# Reading a minibinder's interface with an ABM domain-containing protein

A phenylalanine in a loop of the target, an ABM domain-containing protein from Phyllobacteriaceae, marked a site otherwise built mostly from helices. These presented alanines and larger nonpolar side chains alongside charged and polar ones.

Target sequence: MDQLNQKLGNDSVFRVDKFVVPAEAREEILRKVRATHELLRLQQGFVQDFLLEQFSGPGEFNLVTIVEWENQAAVDNVVPIVKAAHDQAGFNPQETITRLGVRADIANYQRLPEM

Starting minibinder, 94 residues: SNMTPRERLKERARIFKKFLERGEDVSEGIIRELLELMKAAINVAKEDEELADLGARVLGAGFKYFMQANAGEKIKEDLIEIFIEILDEVIAAN

Here is the predicted structure of the unmutated complex.
Amino acid sequence: MDQLNQKLGNDSVFRVDKFVVPAEAREEILRKVRATHELLRLQQGFVQDFLLEQFSGPGEFNLVTIVEWENQAAVDNVVPIVKAAHDQAGFNPQETITRLGVRADIANYQRLPEM
Amino acid sequence: SNMTPRERLKERARIFKKFLERGEDVSEGIIRELLELMKAAINVAKEDEELADLGARVLGAGFKYFMQANAGEKIKEDLIEIFIEILDEVIAAN
Repeated sequence: MDQLNQKLGNDSVFRVDKFVVPAEAREEILRKVRATHELLRLQQGFVQDFLLEQFSGPGEFNLVTIVEWENQAAVDNVVPIVKAAHDQAGFNPQETITRLGVRADIANYQRLPEM
Repeated sequence: SNMTPRERLKERARIFKKFLERGEDVSEGIIRELLELMKAAINVAKEDEELADLGARVLGAGFKYFMQANAGEKIKEDLIEIFIEILDEVIAAN
């Protein structure tokens, strides 16, 4: 079981988006994030997602989203599809973030070996 | 044998268009059909060079549908009209 679980997660890529969302922007940001995650859940190579809101502690980010993909190829394949869907919907994520005063810290993470 | 991505998208478009034309309120059944339509559109956008842009247009309309449904709102008539137009283009494509 441990070897199988480790093999299944060896290549996983975790996209982590951390946001500082002003209170007045919360509902608009959540609508857009939830709709994007509906699309992500349909993609080949999607493993799981987490939409997390801060409830305590001194950390600066009050909204964190995490998406696990099976490997880098899954990430590379999904990016143009999500961009095309957003473009066709008239949704520009960067414009939205700037207009609403949201700050974002976005990066990809991998599972640490032997941990 | 199995349908091509294009054939599957057309099949799902015919089904979902009927839901839109009937003016049905958002339900678990409608959302299930939307998810199948969008899954078919993803495959077309990835695999069908001729219809990739049209597949993306289906995904954009589905994205807007999710935003309105997730807000608990009745789906706006202008979105329904645009969605039907896109689905008609899908159904008519060769």

Every structure and outcome here reflects a computed view of the interface, and none was measured in a laboratory.

The binder met the target through its helices 2 and 3. Each design was made from, and compared with, the best one so far, called the working design. Replacements always refer to the binder, and target residues are identified as such.

## Along helix 3

In the L59Q + M67S design, predicted recognition of the target was far poorer. On binder helix 3, L59 had rested against target A85 and M67 against target K32, but the variant could not be placed reliably. Exchanging nonpolar side chains for polar ones probably removed useful packing, though their separate effects were unknown.

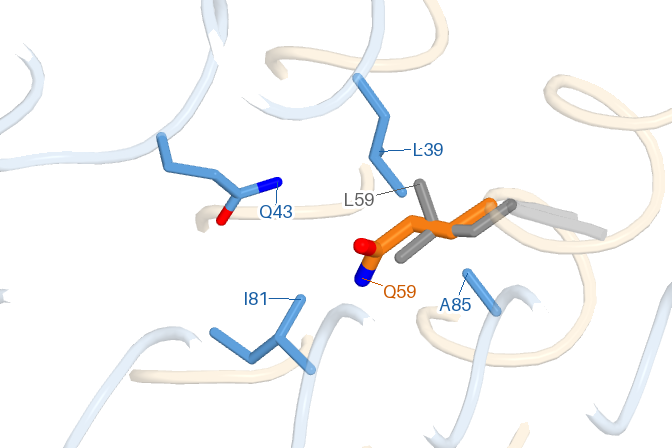
L59→Q beside target L39, Q43, I81 and A85, with the old side chain gray, the new one orange and target residues blue. Dashes in these pictures mark polar contacts in a single prediction; the text goes by what most predictions agree on, which may be fewer bonds.

With F66→Y + I82→E, the complex was expected to be more stable. The tyrosine kept the ring's contacts with target A35 and E38 and added a hydrogen bond to E38, while binder A71 reached target R31. Position 82, on binder helix 4, had no lasting target contact before or after. The hydroxyl offered a plausible explanation, but was not tested alone. Both replacements entered the working design.

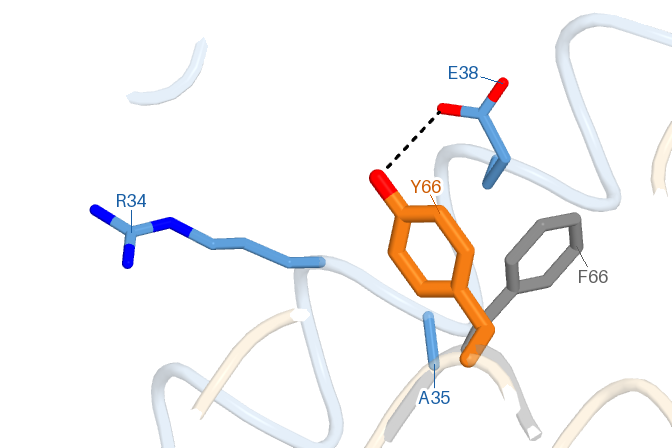
F66→Y with target R34, A35 and E38.

Predicted binding strength for R57→V + F63→P + Y66→R fell far below that of the working design. Binder F63 had nestled among target A35, T36, H86, A89 and F91, while binder R57 lay against target Q88 and Y66 against target A35 and E38. No dependable arrangement remained. Losing both rings and putting proline within a helix could each have contributed.

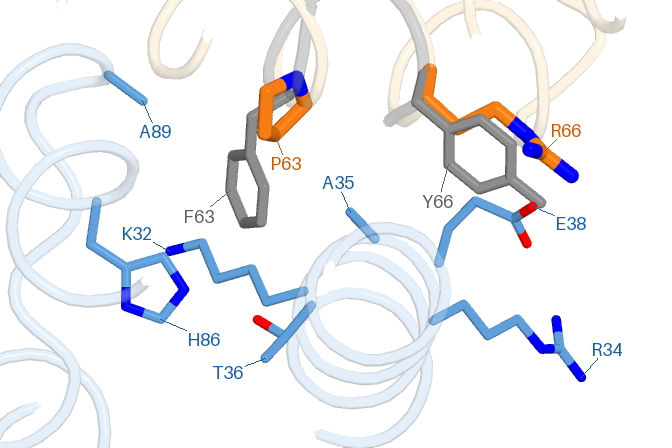
F63→P + Y66→R laid onto the earlier design's pose, with target K32, R34, A35, T36, E38, H86 and A89.

In the D53→E + R57→V design, modelled recognition was poorer. Binder D53 had grazed target Q88, whereas the glutamate found no regular partner. Valine still met Q88, but binder A71 lost target R31. These modest changes did not clearly explain the decline.

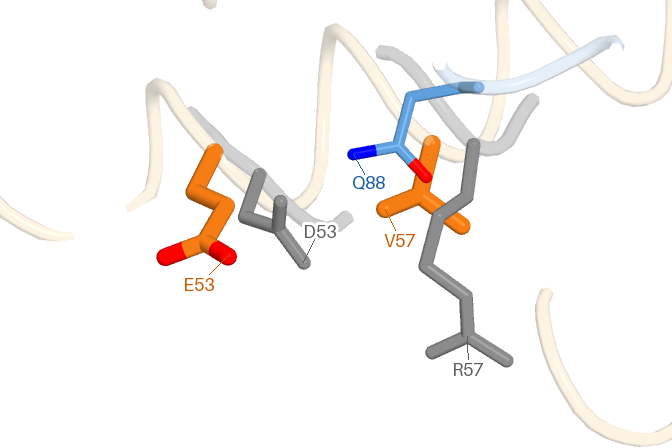
D53→E + R57→V near target Q88.

## Helix 2 and the neighboring face of helix 3

Once the binder acquired I42→H, the complex was predicted to be much less stable. On helix 2, the isoleucine had fitted among target L39, L42, Q43 and I81; with histidine, the binder's placement became uncertain. This single replacement suggested that a broad, polar ring suited that largely nonpolar patch poorly.

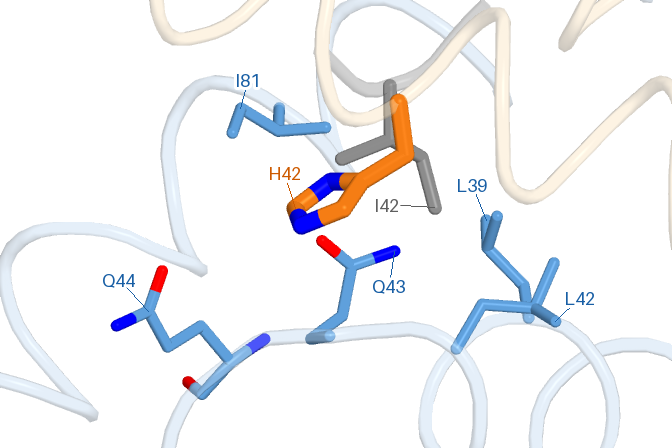
I42→H among target L39, L42, Q43, Q44 and I81.

Computed binding strength for I42→V + A45→L + L59→A was far lower than for the working design. Binder V42 retained only target I81, A59 scarcely reached target A85, and binder L35 lost target L42. The larger L45 did settle against target I81, but apparently could not compensate for the shortened side chains.

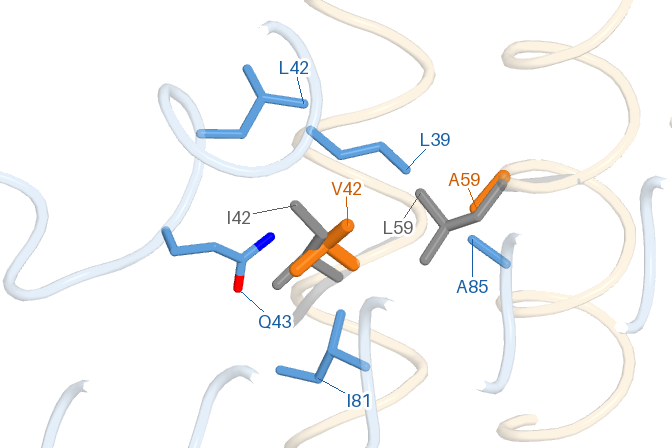
I42→V + L59→A with target L39, L42, Q43, I81 and A85.

In the A56→Y + N70→G design, predicted recognition was intact. Binder A56 had skimmed target A84, A85 and Q88, whereas tyrosine leaned on target I81 and A84. Position 70 traded a faint contact with target R34 for one with R31. Binder I42 lost target L39 and binder R57 lost target Q88, perhaps offsetting the new packing. The working design stayed unchanged.

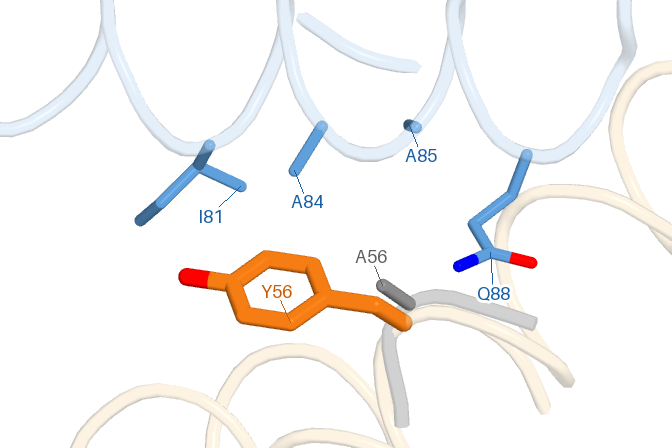
A56→Y beside target I81, A84, A85 and Q88.

With K46→V + G60→L, the modelled complex was much less stable. Binder position 46 switched from target I81 to Q44. G60 had lain lightly against target A85, Q88 and A89, while leucine pressed on A84, A85 and Q88. The binder shifted, gaining some contacts but separating its I42, R57 and L59 from target L39, Q88 and A85, respectively. Leucine may have acted as a wedge where glycine allowed a close approach.

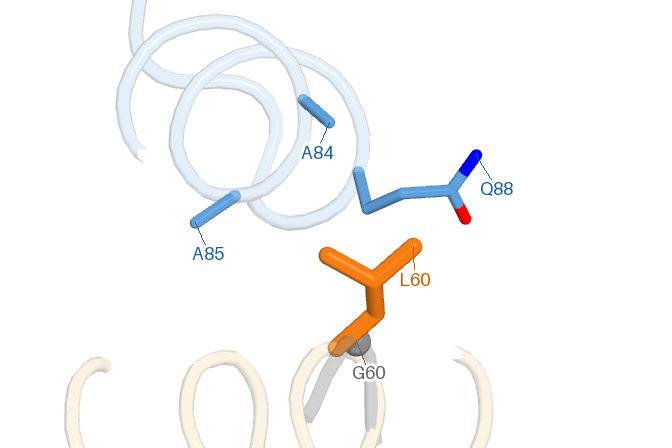
G60→L with target A84, A85 and Q88, the old binder laid onto the new pose.

## Around the target's R31 to L42 helix

Binding strength for L35→R was predicted to exceed that of the working design. This helix 2 arginine preserved the contact with target L42 and added a salt bridge to target E38; binder K39 also reached L42. Arginine probably suited the spot because its hydrocarbon stem can pack while its positive tip pairs with an acid. The replacement was carried forward.

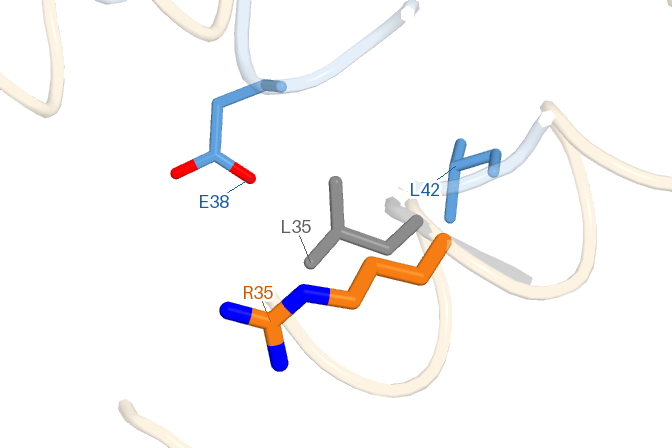
L35→R with target E38 and L42.

In the K39→M + L59→K + N70→T design, computed recognition was far poorer. Binder K39 had contacted target L42, L59 had contacted target A85, and N70 had brushed target R34, A35 and E38. The variant found no convincing placement. Burying a charge at position 59 was a plausible cause, although the other replacements could have contributed.

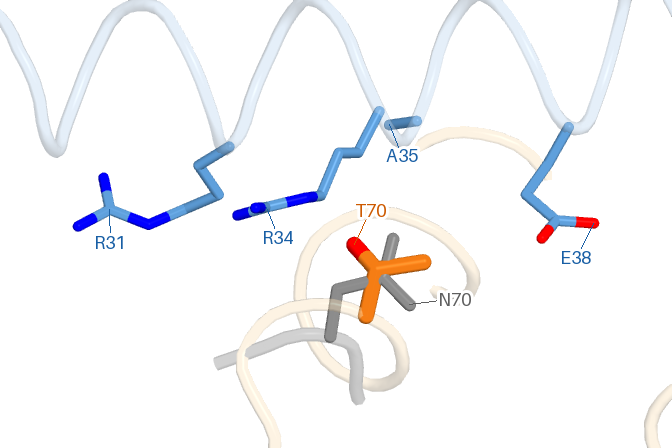
N70→T near target R31, R34, A35 and E38.

Given A45→V + Y66→F + M67→E, the complex was expected to be more stable. Valine firmed up a marginal contact with target I81. Where binder M67 had simply lain against target K32, glutamate packed against target R31 and K32 and formed salt bridges with both. Position 66 kept target A35 and E38, its hydrogen bond having already disappeared. Binder F63 gained target K32, while R57 loosened from target Q88. Charge pairing and fuller packing both plausibly helped, and all three replacements joined the working design.

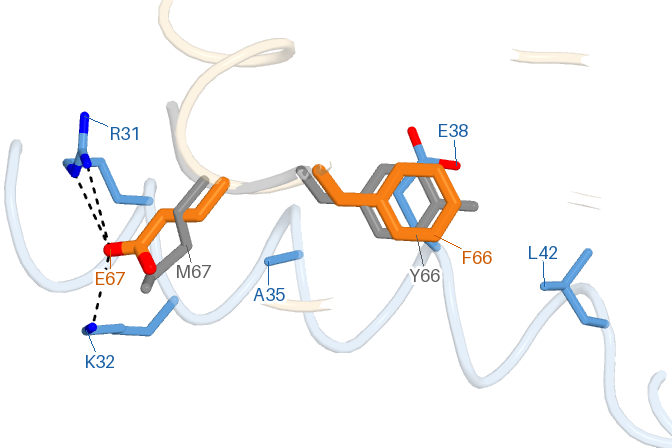
Y66→F + M67→E with target R31, K32, A35, E38 and L42.

## Facing the target's N77 to F91 stretch

Predicted binding strength for K46→Q was about level with the working design. Glutamine lay against target I81 as lysine had, suggesting that this contact needed no positive charge. The replacement was not retained.

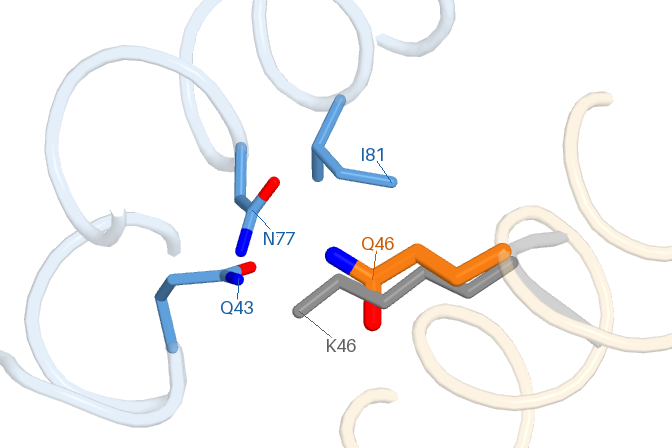
K46→Q beside target Q43, N77 and I81.

In the G60→N design, modelled recognition was far poorer. Where glycine had made only glancing contacts, asparagine hydrogen-bonded to the backbone of target A85 and met target Q88 and A89. Binder N70 also gained a hydrogen bond to target E38, but F63 lost target A89. Together with the earlier leucine, this suggested too little room at position 60, a cost that extra hydrogen bonds did not repay.

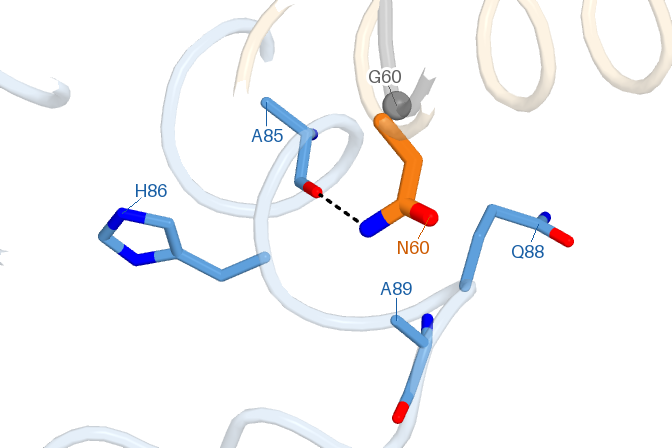
G60→N with target A85, H86, Q88 and A89.

With I42→T + K46→N + R57→M, the complex was predicted to be about as stable as before. Threonine kept target I81 and exchanged packing against target L39 for a hydrogen bond to Q43. Binder N46 only grazed target I81, and position 57 remained marginal at target Q88. Unlike histidine, threonine is compact and branched like isoleucine, which may explain its tolerance. None of these replacements was kept.

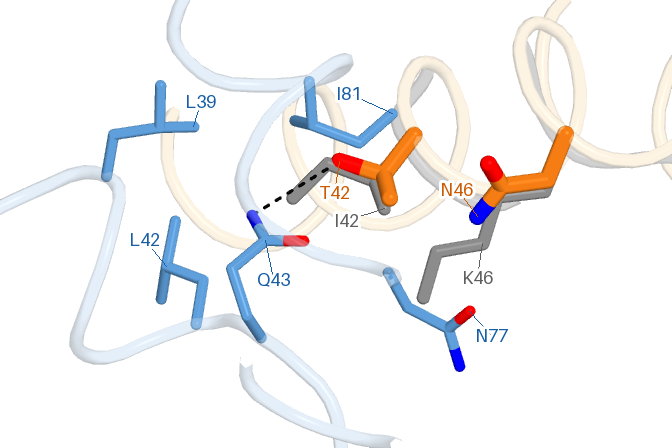
I42→T + K46→N among target L39, L42, Q43, N77 and I81.

Computed binding strength for F63→W + K64→A roughly matched the working design. Tryptophan kept most of the phenylalanine's neighbors, including target F91, and hydrogen-bonded to target T36 and H86. Alanine gave up the lysine's contact with target A89, while binder E67, N70 and A71 gained contacts. The pocket apparently accepted a larger ring, but the pair brought no net gain and was set aside.

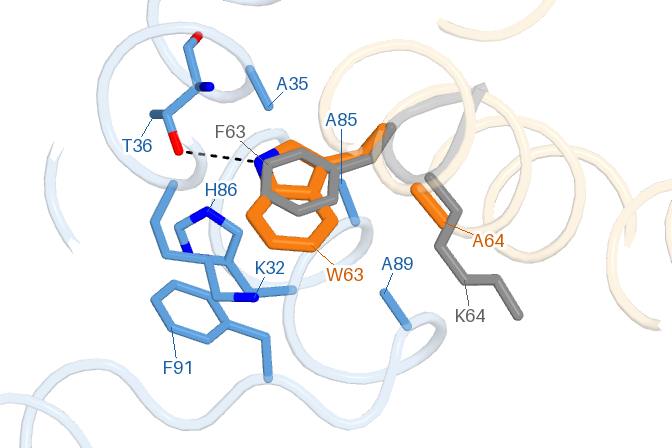
F63→W + K64→A with target K32, A35, T36, A85, H86, A89 and F91.

In the K46→Y + A56→T design, predicted recognition was essentially unchanged. Tyrosine kept target I81 and added Q44 and N77, threonine settled against target A84, and binder N43 hydrogen-bonded to target Q44. However, binder I42 exchanged target L39 and I81 for Q43, and L59 lost target A85. Gains and losses seemed to cancel, and the working design stood.

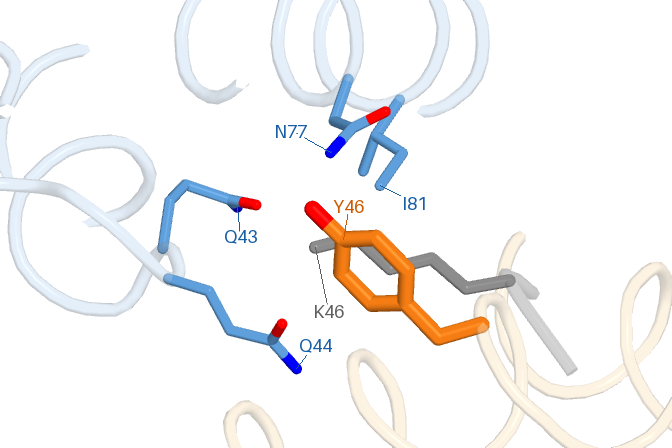
K46→Y near target Q43, Q44, N77 and I81.

## Across both target helices

Once the binder carried R35→I + L59→Y, the complex was expected to be much less stable. Binder R35 had paired with target E38 and lain against L42, while L59 had met target A85. No trustworthy arrangement emerged. Isoleucine could not form the salt bridge, and tyrosine may have been too bulky, but neither effect was isolated.

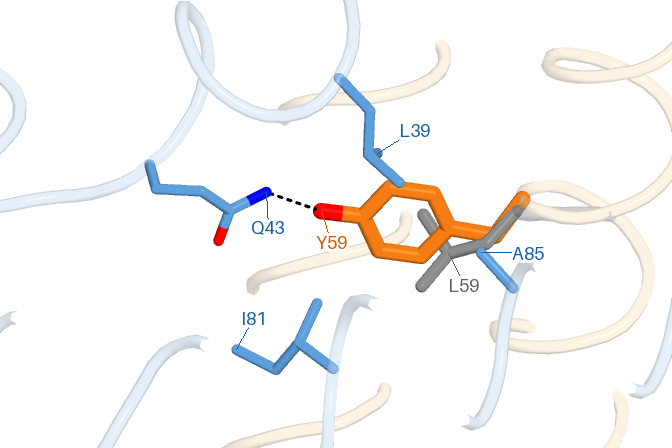
L59→Y beside target L39, Q43, I81 and A85.

Predicted binding strength for L59→A + E67→W + A71→L was lower than for the working design. Alanine hardly reached target A85. Tryptophan still lay against target R31 and K32, with a backbone hydrogen bond to R31, but the salt bridges vanished. L71 lost the alanine's faint touch on target R31, although binder N70 gained a hydrogen bond there. Binder M38 and K39 also left target L42, and V45 left target I81. Lost charge pairing and looser packing probably both mattered, and the replacements were dropped.

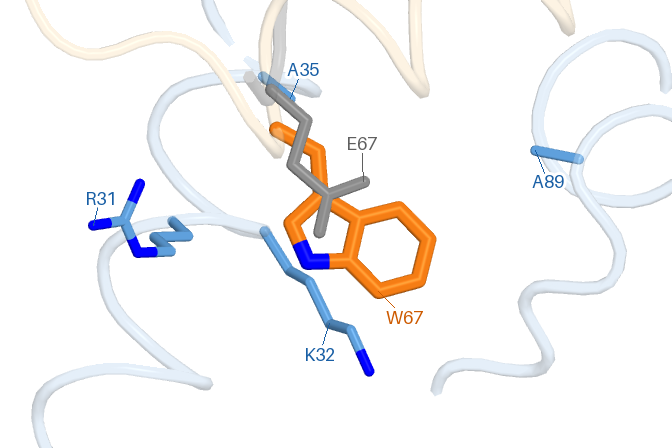
E67→W with target R31, K32, A35 and A89.

## The whole interface

The best design came from the A45→V + Y66→F + M67→E step. With position 66 back to phenylalanine, it differed from the start by L35→R + A45→V + M67→E + I82→E. It was predicted to bind far better than the start, through a confidently modelled interface that also included a salt bridge from binder loop residue E73 to target R31.

Final sequence: SNMTPRERLKERARIFKKFLERGEDVSEGIIRELRELMKAAINVVKEDEELADLGARVLGAGFKYFEQANAGEKIKEDLIEEFIEILDEVIAAN

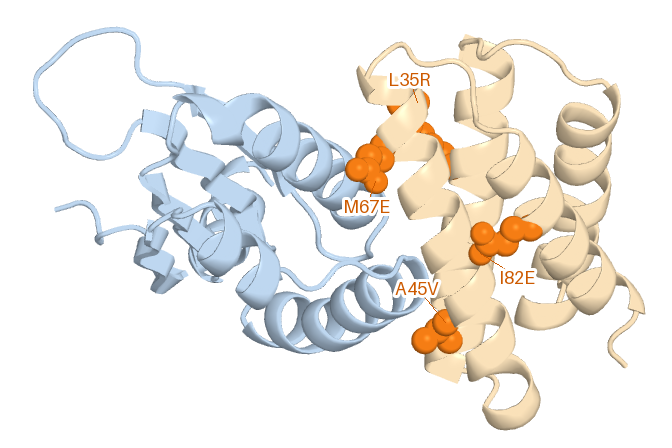
The final complex, with the target pale blue, the binder pale orange and side chains that differ from the start as orange spheres.

The predictions favored a nonpolar center bordered by complementary charges. At the center, that meant an aromatic ring at binder position 63 near target F91, another at 66 over target A35 and E38, and compact branched side chains at 42 and 45 against target I81. Leucine appeared preferable at 59, although it was never replaced alone. At the border, they favored arginine at 35 facing target E38 and, from a combined change, glutamate at 67 facing target R31 and K32. Binder positions 46 and 56 accepted several side chains without net benefit.

The predictions argued against histidine at binder position 42 and against enlarging G60. Less directly, they discouraged proline at 63, shrinking L59 or making it polar, and giving up the bordering salt bridges.